The surface that this binder covers lies mostly along a helix near the N terminus of its target, a glutaredoxin domain-containing protein from Roseateles. The helix begins with hydrophobic residues, among them proline, leucine, isoleucine and tryptophan, and turns more polar at a serine and an arginine. Nearby, a loop and the start of another helix offer backbone groups and charged side chains. The binder is a helical minibinder of 69 residues. Every structure and outcome described here is predicted by computation, and none is measured.

Target sequence: MAWRELWPLLAIVAVVWGLSTWARQGLHEGQAQSLRERAKPGDIVMLSSRSCAYCSQAREWFEAERIPYAECFIESNAQCAQRFRETLAQGTPTFLVRGQVIVGLDRARMVALLEQAGAVQR

Starting binder, which is the first lead: PPLNDNQIDFLQDIIQILASIELIKIYLEYKREAAREGGKGEEERRRRFLRKLAKAIIKYAILWIIVAL

Co-folded model of the target and the binder:
Amino acid sequence: MAWRELWPLLAIVAVVWGLSTWARQGLHEGQAQSLRERAKPGDIVMLSSRSCAYCSQAREWFEAERIPYAECFIESNAQCAQRFRETLAQGTPTFLVRGQVIVGLDRARMVALLEQAGAVQR
Amino acid sequence: PPLNDNQIDFLQDIIQILASIELIKIYLEYKREAAREGGKGEEERRRRFLRKLAKAIIKYAILWIIVAL
Repeated sequence: MAWRELWPLLAIVAVVWGLSTWARQGLHEGQAQSLRERAKPGDIVMLSSRSCAYCSQAREWFEAERIPYAECFIESNAQCAQRFRETLAQGTPTFLVRGQVIVGLDRARMVALLEQAGAVQR
Repeated sequence: PPLNDNQIDFLQDIIQILASIELIKIYLEYKREAAREGGKGEEERRRRFLRKLAKAIIKYAILWIIVAL
């Protein structure tokens, strides 16, 4: 197999993966911007666990993007544990966004809830 | 209900792999036909190749977008 025949195949793979990665990153940056503009302190509460890798990933994203949030550990806070049991969620992280339950990190739904509450207030 | 962001990323990675595989198959089929037929009908062969390529790109782009929604 000649090197010249491999170059177009590598280009195809590189373009597919590059465009997908770029589009995904742009989408997440737009969602972070929306959350920063709309979320007030207390709007986003993460019901978290200390041994949860997805909780750590979410925490890192919120802190890197400077989105106001509160983290509540269900192992060390009885009120947090009670709130988590009331959600009936099967795992962590579970988010309370202005009183609404989102299981797992769902950036699009989080943005929609904050936009919806803003519109209704008028 | 809706998929969380980790599930969406996983599905999009699968779509990218499937798209890469199909595009490579289309390219290899084109090269095989070119070697088999020599220079005869090169313009028609290239049009078929580009058409197949466009259809595949559109199909996987639509799937990618549907998963993102």

Q: How does the binder fare with Gln16 to Lys in its first helix and Trp64 to Phe in its second?

A: It ranks far worse than the start. Gln16 lies against target Val16 and Trp17 and hydrogen bonds to target Ser20 and Arg24, while Trp64 bonds to that same serine. The mutant has no reliable placement. Lysine may be repelled by the arginine, and phenylalanine lacks the indole NH, so either edit could be responsible.

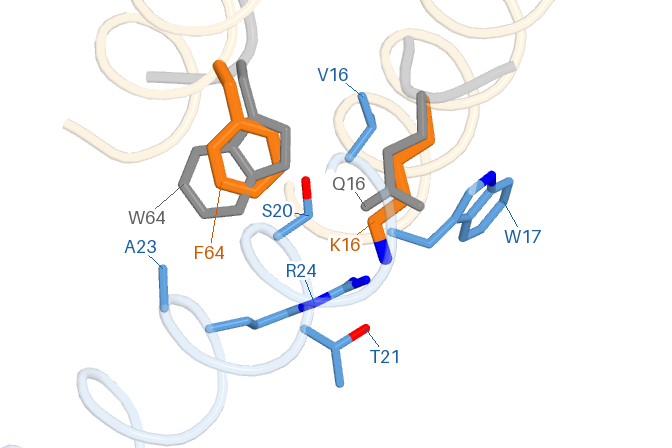
Gln16 to Lys and Trp64 to Phe near target Trp17, Ser20 and Arg24, with old side chains gray, new ones orange and target residues blue. Here and below, any dashes link polar atoms that lie close in one sampled model; some don't hold up in repeat predictions, and the text doesn't count them.

Q: What about Asp5 to Glu, at the start of the first helix, with Trp64 to Leu?

A: Predicted affinity decreases sharply. Asp5 forms a salt bridge with target Arg107 and hydrogen bonds to its backbone, and Trp64 rests on target Ser20 and Ala23. No dependable complex emerges. Glutamate keeps the charge but may reach too far, while leucine offers less surface than tryptophan.

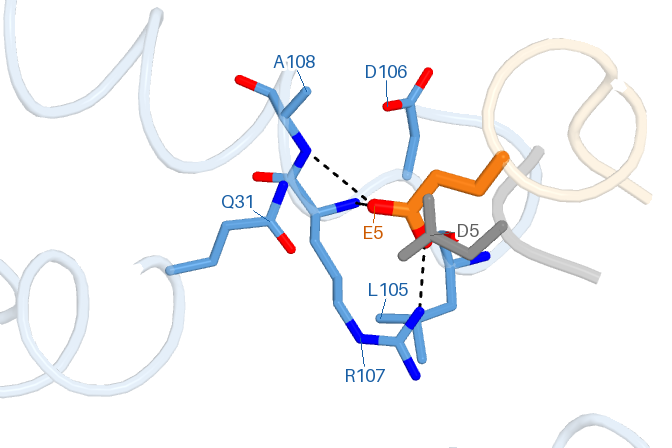
Asp5 to Glu beside target Leu105, Asp106 and Arg107.

Q: What does Tyr27 to Ile do, far along the first helix?

A: This single edit is predicted to be severely damaging. Tyr27 covers target Pro8 and Leu9, and with isoleucine the binder's position becomes uncertain. Hydrophobicity alone seems insufficient: a short, branched side chain probably cannot match the ring's reach.

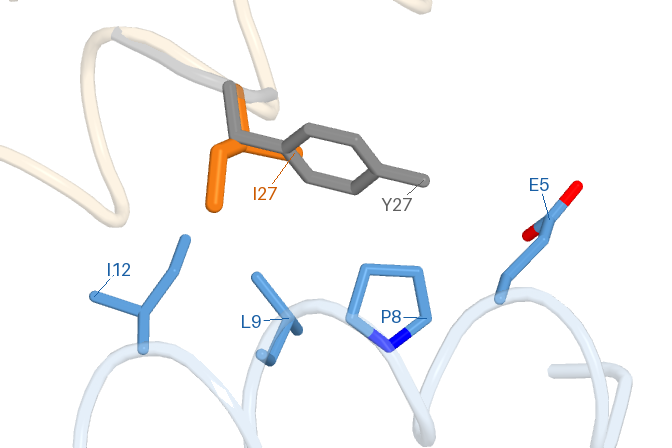
Tyr27 to Ile, overlaid on the lead's pose, near target Pro8, Leu9 and Ile12.

Q: Suppose the edit is Asp9 to Phe, also in the first helix?

A: The mutant is far inferior by the score. Asp9 makes a salt bridge with target Arg24, whereas the phenylalanine version cannot be placed with confidence. A bulky, nonpolar ring may be a poor match for this polar spot.

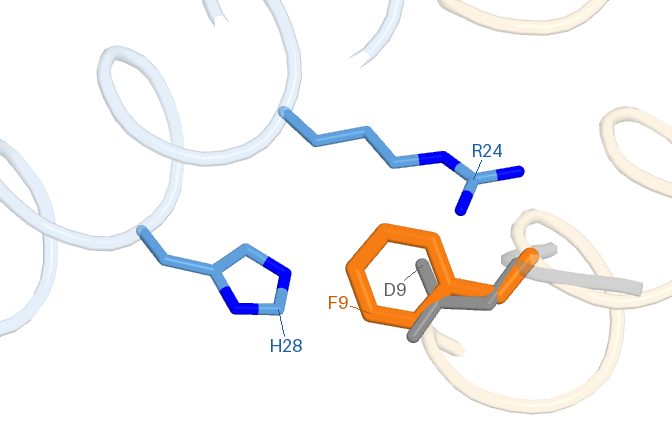
Asp9 to Phe beside target Arg24 and His28.

Q: And Asp9 to Thr, with Leu3 to Phe in the binder's opening loop?

A: This pair ranks worse than the current lead. Leu3 only grazes target Asp106, and Asp9 pairs with target Arg24; the new contacts are unresolved. Threonine is short, uncharged and less suited to a helix, though the larger residue in the loop may also contribute.

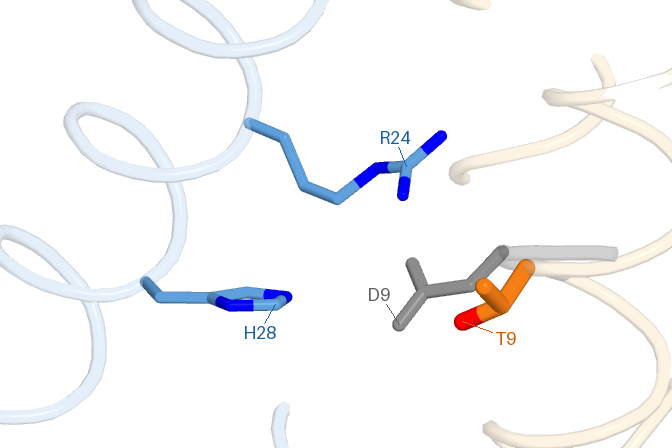
Asp9 to Thr near target Arg24 and His28.

Q: What follows from Ser20 to Thr, midway along the binder's first helix, with Trp64 to Tyr?

A: Predicted affinity decreases greatly. Binder Ser20 lightly touches target Val13, Val16 and Trp17, and Trp64 hydrogen bonds to target Ser20. Without a trustworthy pose, we can only infer that threonine crowds the helices or that tyrosine puts its donor group in a less useful place.

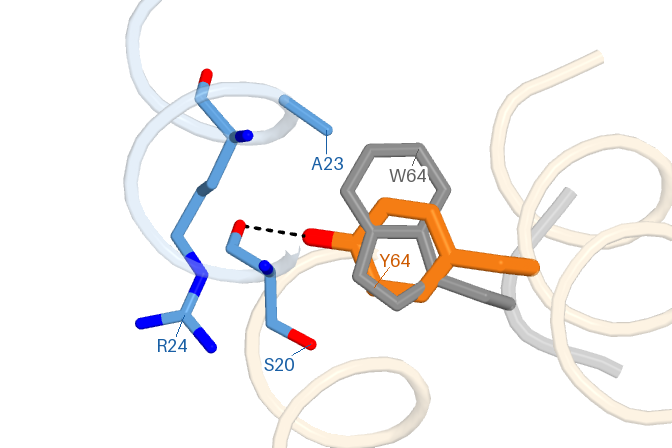
Trp64 to Tyr beside target Ser20, Ala23 and Arg24.

Q: How does Pro1 to Gly, at the binder's N terminus, compare?

A: It ranks far better and becomes the current lead. Proline has no consistent target contact, while glycine brushes target Asp106 and Arg109. More changes elsewhere: binder Asp9 gains packing and a backbone hydrogen bond with target Arg24, and binder Ile24 now meets target Ile12. A more flexible terminus may let the helix settle, but glycine's own faint contacts do not explain so large a gain.

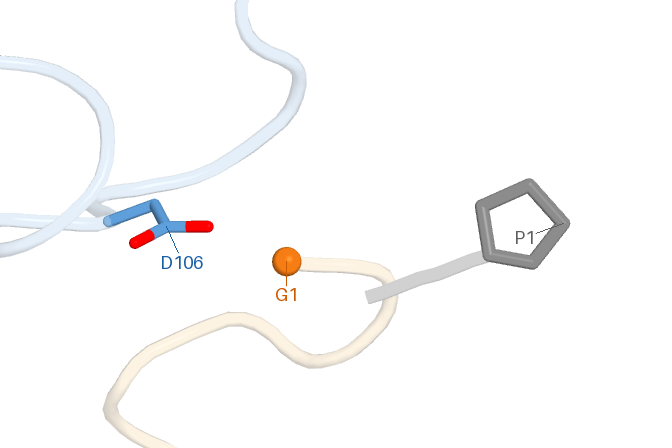
Pro1 to Gly near target Asp106, with the old binder overlaid on the new pose.

Q: With Gly1 carried forward, what do Gln16 to Lys and Leu28 to Ile do in the first helix?

A: Together they are predicted to be highly damaging. In the lead, Gln16 hydrogen bonds to target Ser20 and Arg24, and Leu28 leans on target Leu9. The mutant finds no convincing position. Both Lys16 mutants fit the idea of repulsion near the arginine, although neither isolates it.

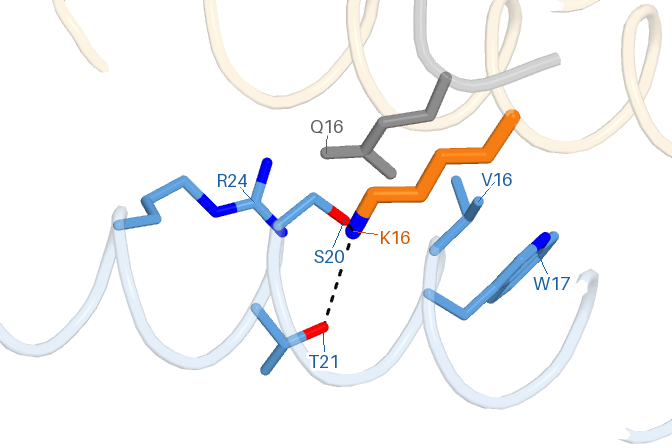
Gln16 to Lys among target Val16, Trp17, Ser20 and Arg24.

Q: Where does Asn4 to Phe, in the opening loop, rank?

A: It ranks far worse. Asn4 skims the target from Val103 to Asp106, and phenylalanine presses against Asp106. Elsewhere, binder Asp9 loses its backbone hydrogen bond with target Arg24, Ile24 its packing on target Ile12, and Trp64 its packing on target Ser20. Making room for the ring appears to disturb the rest of the interface.

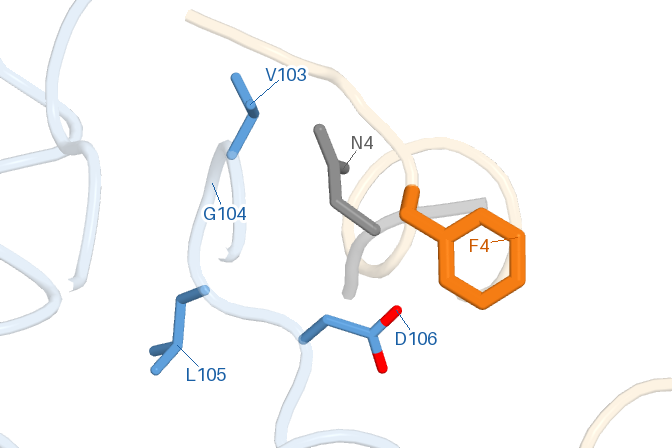
Asn4 to Phe alongside target Val103, Gly104, Leu105 and Asp106.

Q: What happens with Gln16 to Ala and, at the C terminus, Leu69 to Gln?

A: Predicted affinity increases, and both edits join the current lead. Ala16 keeps contact with target Trp17 but gives up glutamine's other packing and its hydrogen bonds to target Ser20 and Arg24, so those bonds are dispensable here. Residue 69 has no lasting target contact in either form. Alanine may help by favoring a helix and sparing the cost of burying an amide, though the credit cannot be divided between the edits.

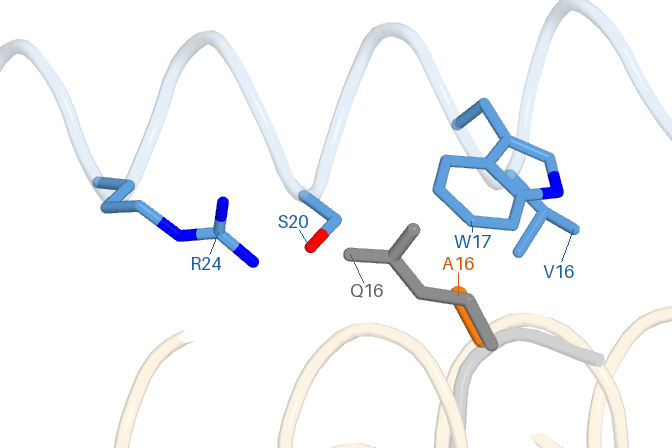
Gln16 to Ala facing target Val16, Trp17, Ser20 and Arg24.

Q: How does this lead respond to Asp5 to Leu with Asp9 to Thr?

A: The mutant is greatly inferior by the score. The two aspartates form salt bridges with target Arg107 and Arg24, respectively, and their replacements leave the docking uncertain. Leucine can neither pair with Arg107 nor accept a hydrogen bond through its side chain, which plausibly explains part of the loss.

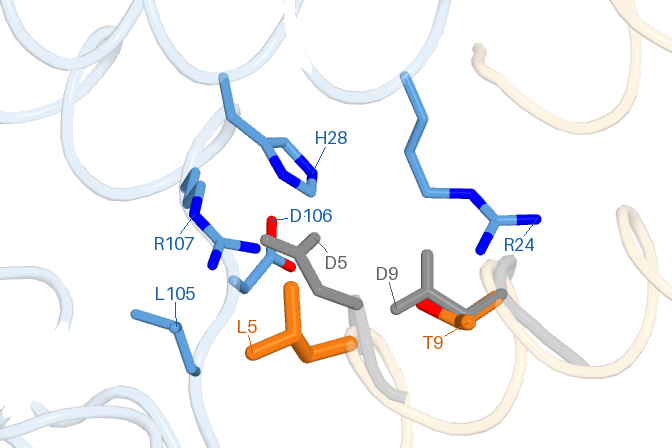
Asp5 to Leu and Asp9 to Thr, overlaid on the lead's pose, near target Arg24 and Arg107.

Q: What if the first helix takes Asp5 to Arg, Asp9 to Asn and Ala19 to Arg?

A: Expected affinity decreases steeply. Both aspartates face target arginines, while Ala19 just reaches target Val16. No clear binding arrangement remains. Arg5 would bring a positive charge toward target Arg107, and Arg19 would put one beside a hydrophobic patch; either may be costly.

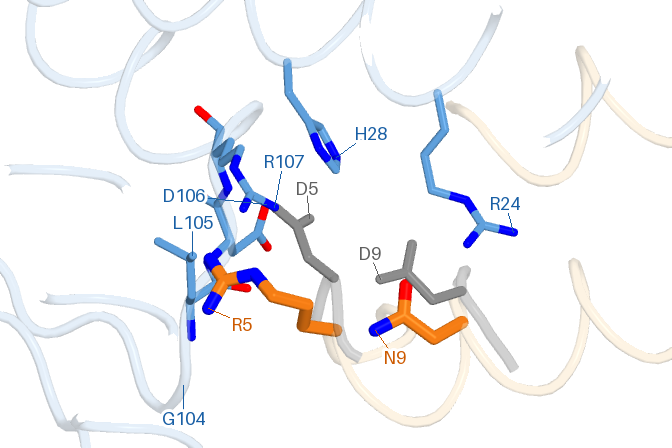
Asp5 to Arg and Asp9 to Asn, overlaid on the lead's pose, near target Arg24, Asp106 and Arg107.

Q: What is the effect of Asp13 to Met and Trp64 to Asn, one in each helix?

A: The pair ranks far worse. Asp13 touches target Trp17 and forms a salt bridge with target Arg24, while Trp64 spans target Ser20, Ala23 and Arg24. The mutant's contacts cannot be read reliably, but removing a charge and a broad ring probably leaves that arginine less well held.

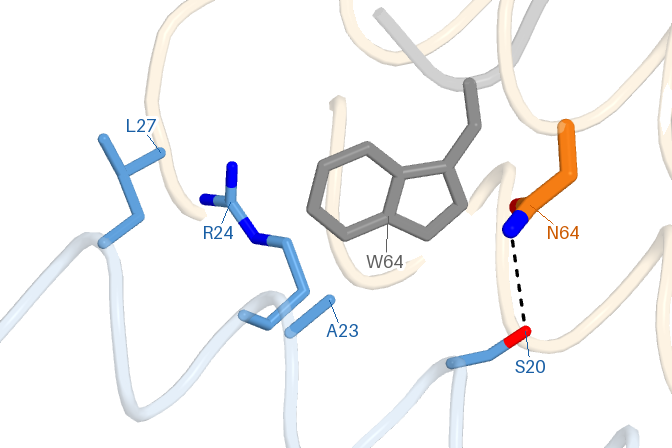
Trp64 to Asn near target Ser20, Ala23, Arg24 and Leu27.

Q: And Asp13 to Lys together with Ala19 to Leu?

A: These edits are predicted to be very damaging. Lysine reverses the charge that pairs with target Arg24, and leucine adds bulk where alanine lightly meets target Val16. With no settled pose to inspect, repulsion is a reasonable inference, though crowding remains possible.

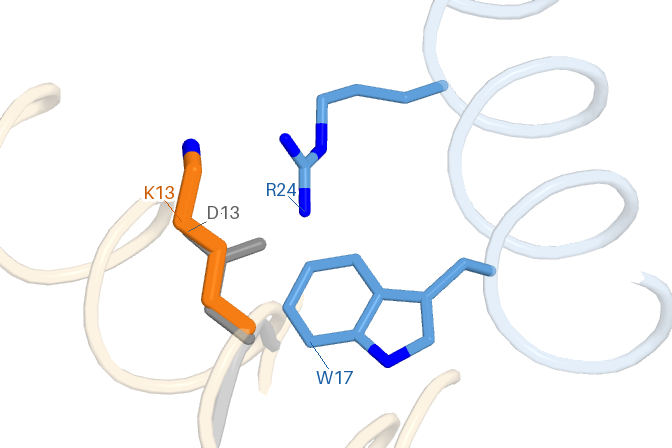
Asp13 to Lys, overlaid on the lead's pose, beside target Trp17 and Arg24.

Q: How do Asp5 to Gln, Leu23 to Val and Trp64 to Gln fare together?

A: By the score, they are far inferior to the current lead. They alter separate contacts: Asp5 with target Arg107, Leu23 in the first helix with target Ile12, and Trp64 around target Ala23. The resulting complex is poorly defined. Lost charge, shorter hydrophobic reach and lost ring surface could each matter.

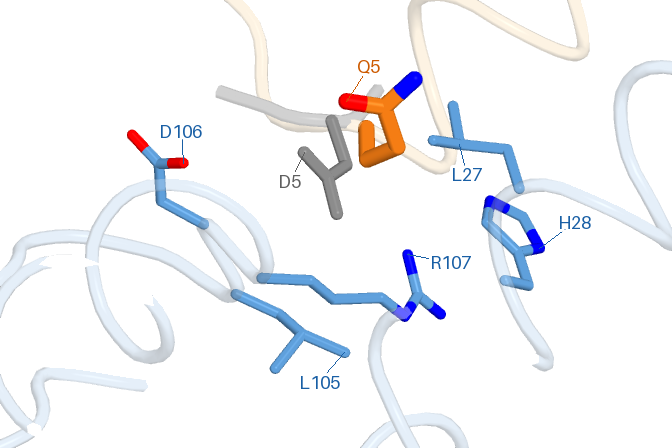
Asp5 to Gln near target Leu105, Asp106 and Arg107.

Q: What comes of binder Ser20 to Ala, with Trp64 to Tyr and Ala68 to Ile in the second helix?

A: Modelled affinity decreases by a wide margin. Binder Ser20 sits at the fringe of target Ile12, Val13, Val16 and Trp17, and Ala68 grazes target Leu27. The mutant yields no credible placement. Trp64 has the firmest contacts to lose, making its edit a suspect without proving it the cause.

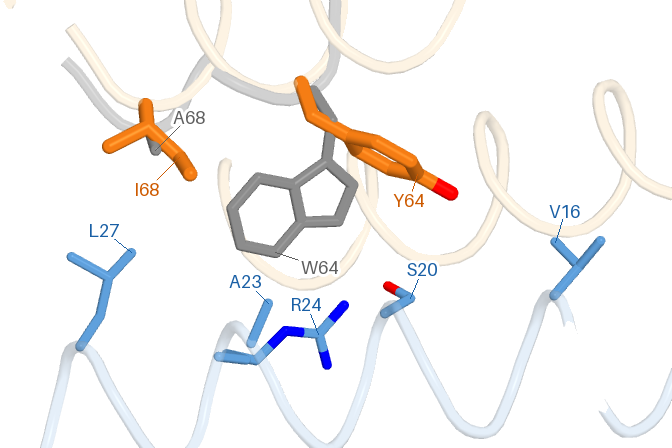
Trp64 to Tyr and Ala68 to Ile, overlaid on the lead's pose, near target Ser20, Ala23 and Leu27.

Q: Suppose binder Ser20 to Ala and Trp64 to Tyr come instead with Ala61 to Ile?

A: This mutant also ranks far worse. Ala61, in the second helix, makes no regular contact with the target, and the pose is again uncertain. All three Tyr64 mutants fare badly, which suggests that tyrosine cannot stand in for the indole, but each also alters binder Ser20.

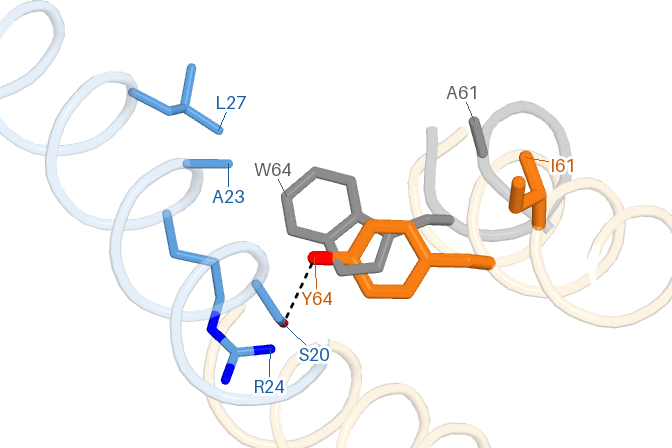
Trp64 to Tyr and Ala61 to Ile with target Ser20, Ala23, Arg24 and Leu27.

Q: What do Asn6 to Phe, Ile8 to Lys and Asp9 to Gln do, early in the first helix?

A: They are predicted to be advantageous, and all three are kept. Asn6 rests on target Tyr54, whereas Phe6 also reaches target Gln57 and Leu105. Ile8 has no stable contact, while Lys8 brushes target Asp106 and Ala108. Gln9 gives up the salt bridge but still lies against target Arg24, and binder Asn4 gains packing on target Gly104. The ring's wider coverage may drive the gain, though no mutant isolates it. In this setting, position 9 does not need a negative charge.

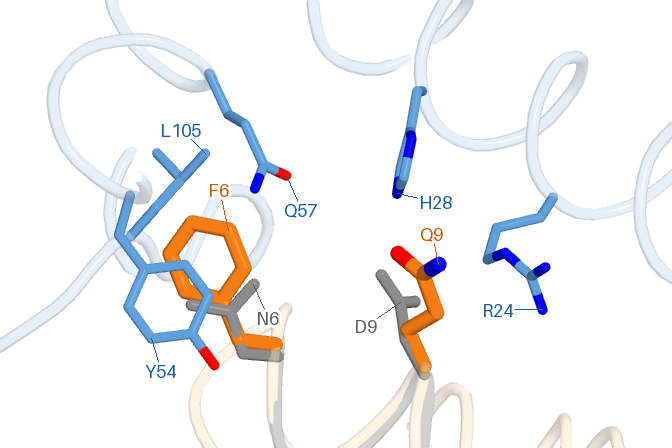
Asn6 to Phe and Asp9 to Gln near target Arg24, Tyr54, Gln57 and Leu105.

That mutant is the best overall, ranking far better than the start, with a confidently predicted interface. It carries Pro1 to Gly, Asn6 to Phe, Ile8 to Lys, Asp9 to Gln, Gln16 to Ala and Leu69 to Gln.

Its sequence: GPLNDFQKQFLQDIIAILASIELIKIYLEYKREAAREGGKGEEERRRRFLRKLAKAIIKYAILWIIVAQ

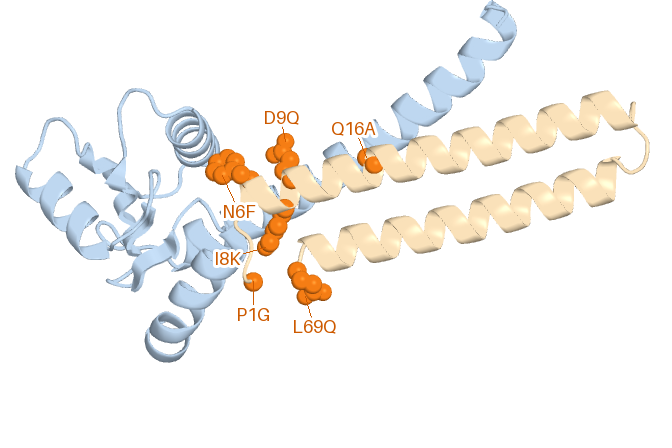
The whole final complex, with the target pale blue, the binder pale orange and side chains that differ from the start as orange spheres.

Against this target, the predictions favor short acidic side chains at binder positions 5 and 13. Asp5 engages the charge and backbone of target Arg107 while its own backbone bonds to target Leu105. Asp13 pairs with target Arg24, supported by a hydrogen bond from binder Gln12. They also favor Trp64, whose indole bonds to target Ser20 and covers Ala23 and Arg24. Every mutant replacing Asp5, Asp13 or Trp64 ranks far worse, although always with other edits present.

Along the target's hydrophobic stretch, the favored design sets Ala16 and Ile17 against target Trp17, and Leu23, Ile24, Tyr27 and Leu28 over the patch formed by target Pro8, Leu9 and Ile12. Near the binder's N terminus, the predictions favor glycine at position 1 and, as a group, an aromatic ring at 6, lysine at 8 and glutamine at 9. They argue directly against phenylalanine at 4 or 9 and isoleucine at 27, and more tentatively against positive charges at 5, 13 or 16, where the binder faces the target's arginines.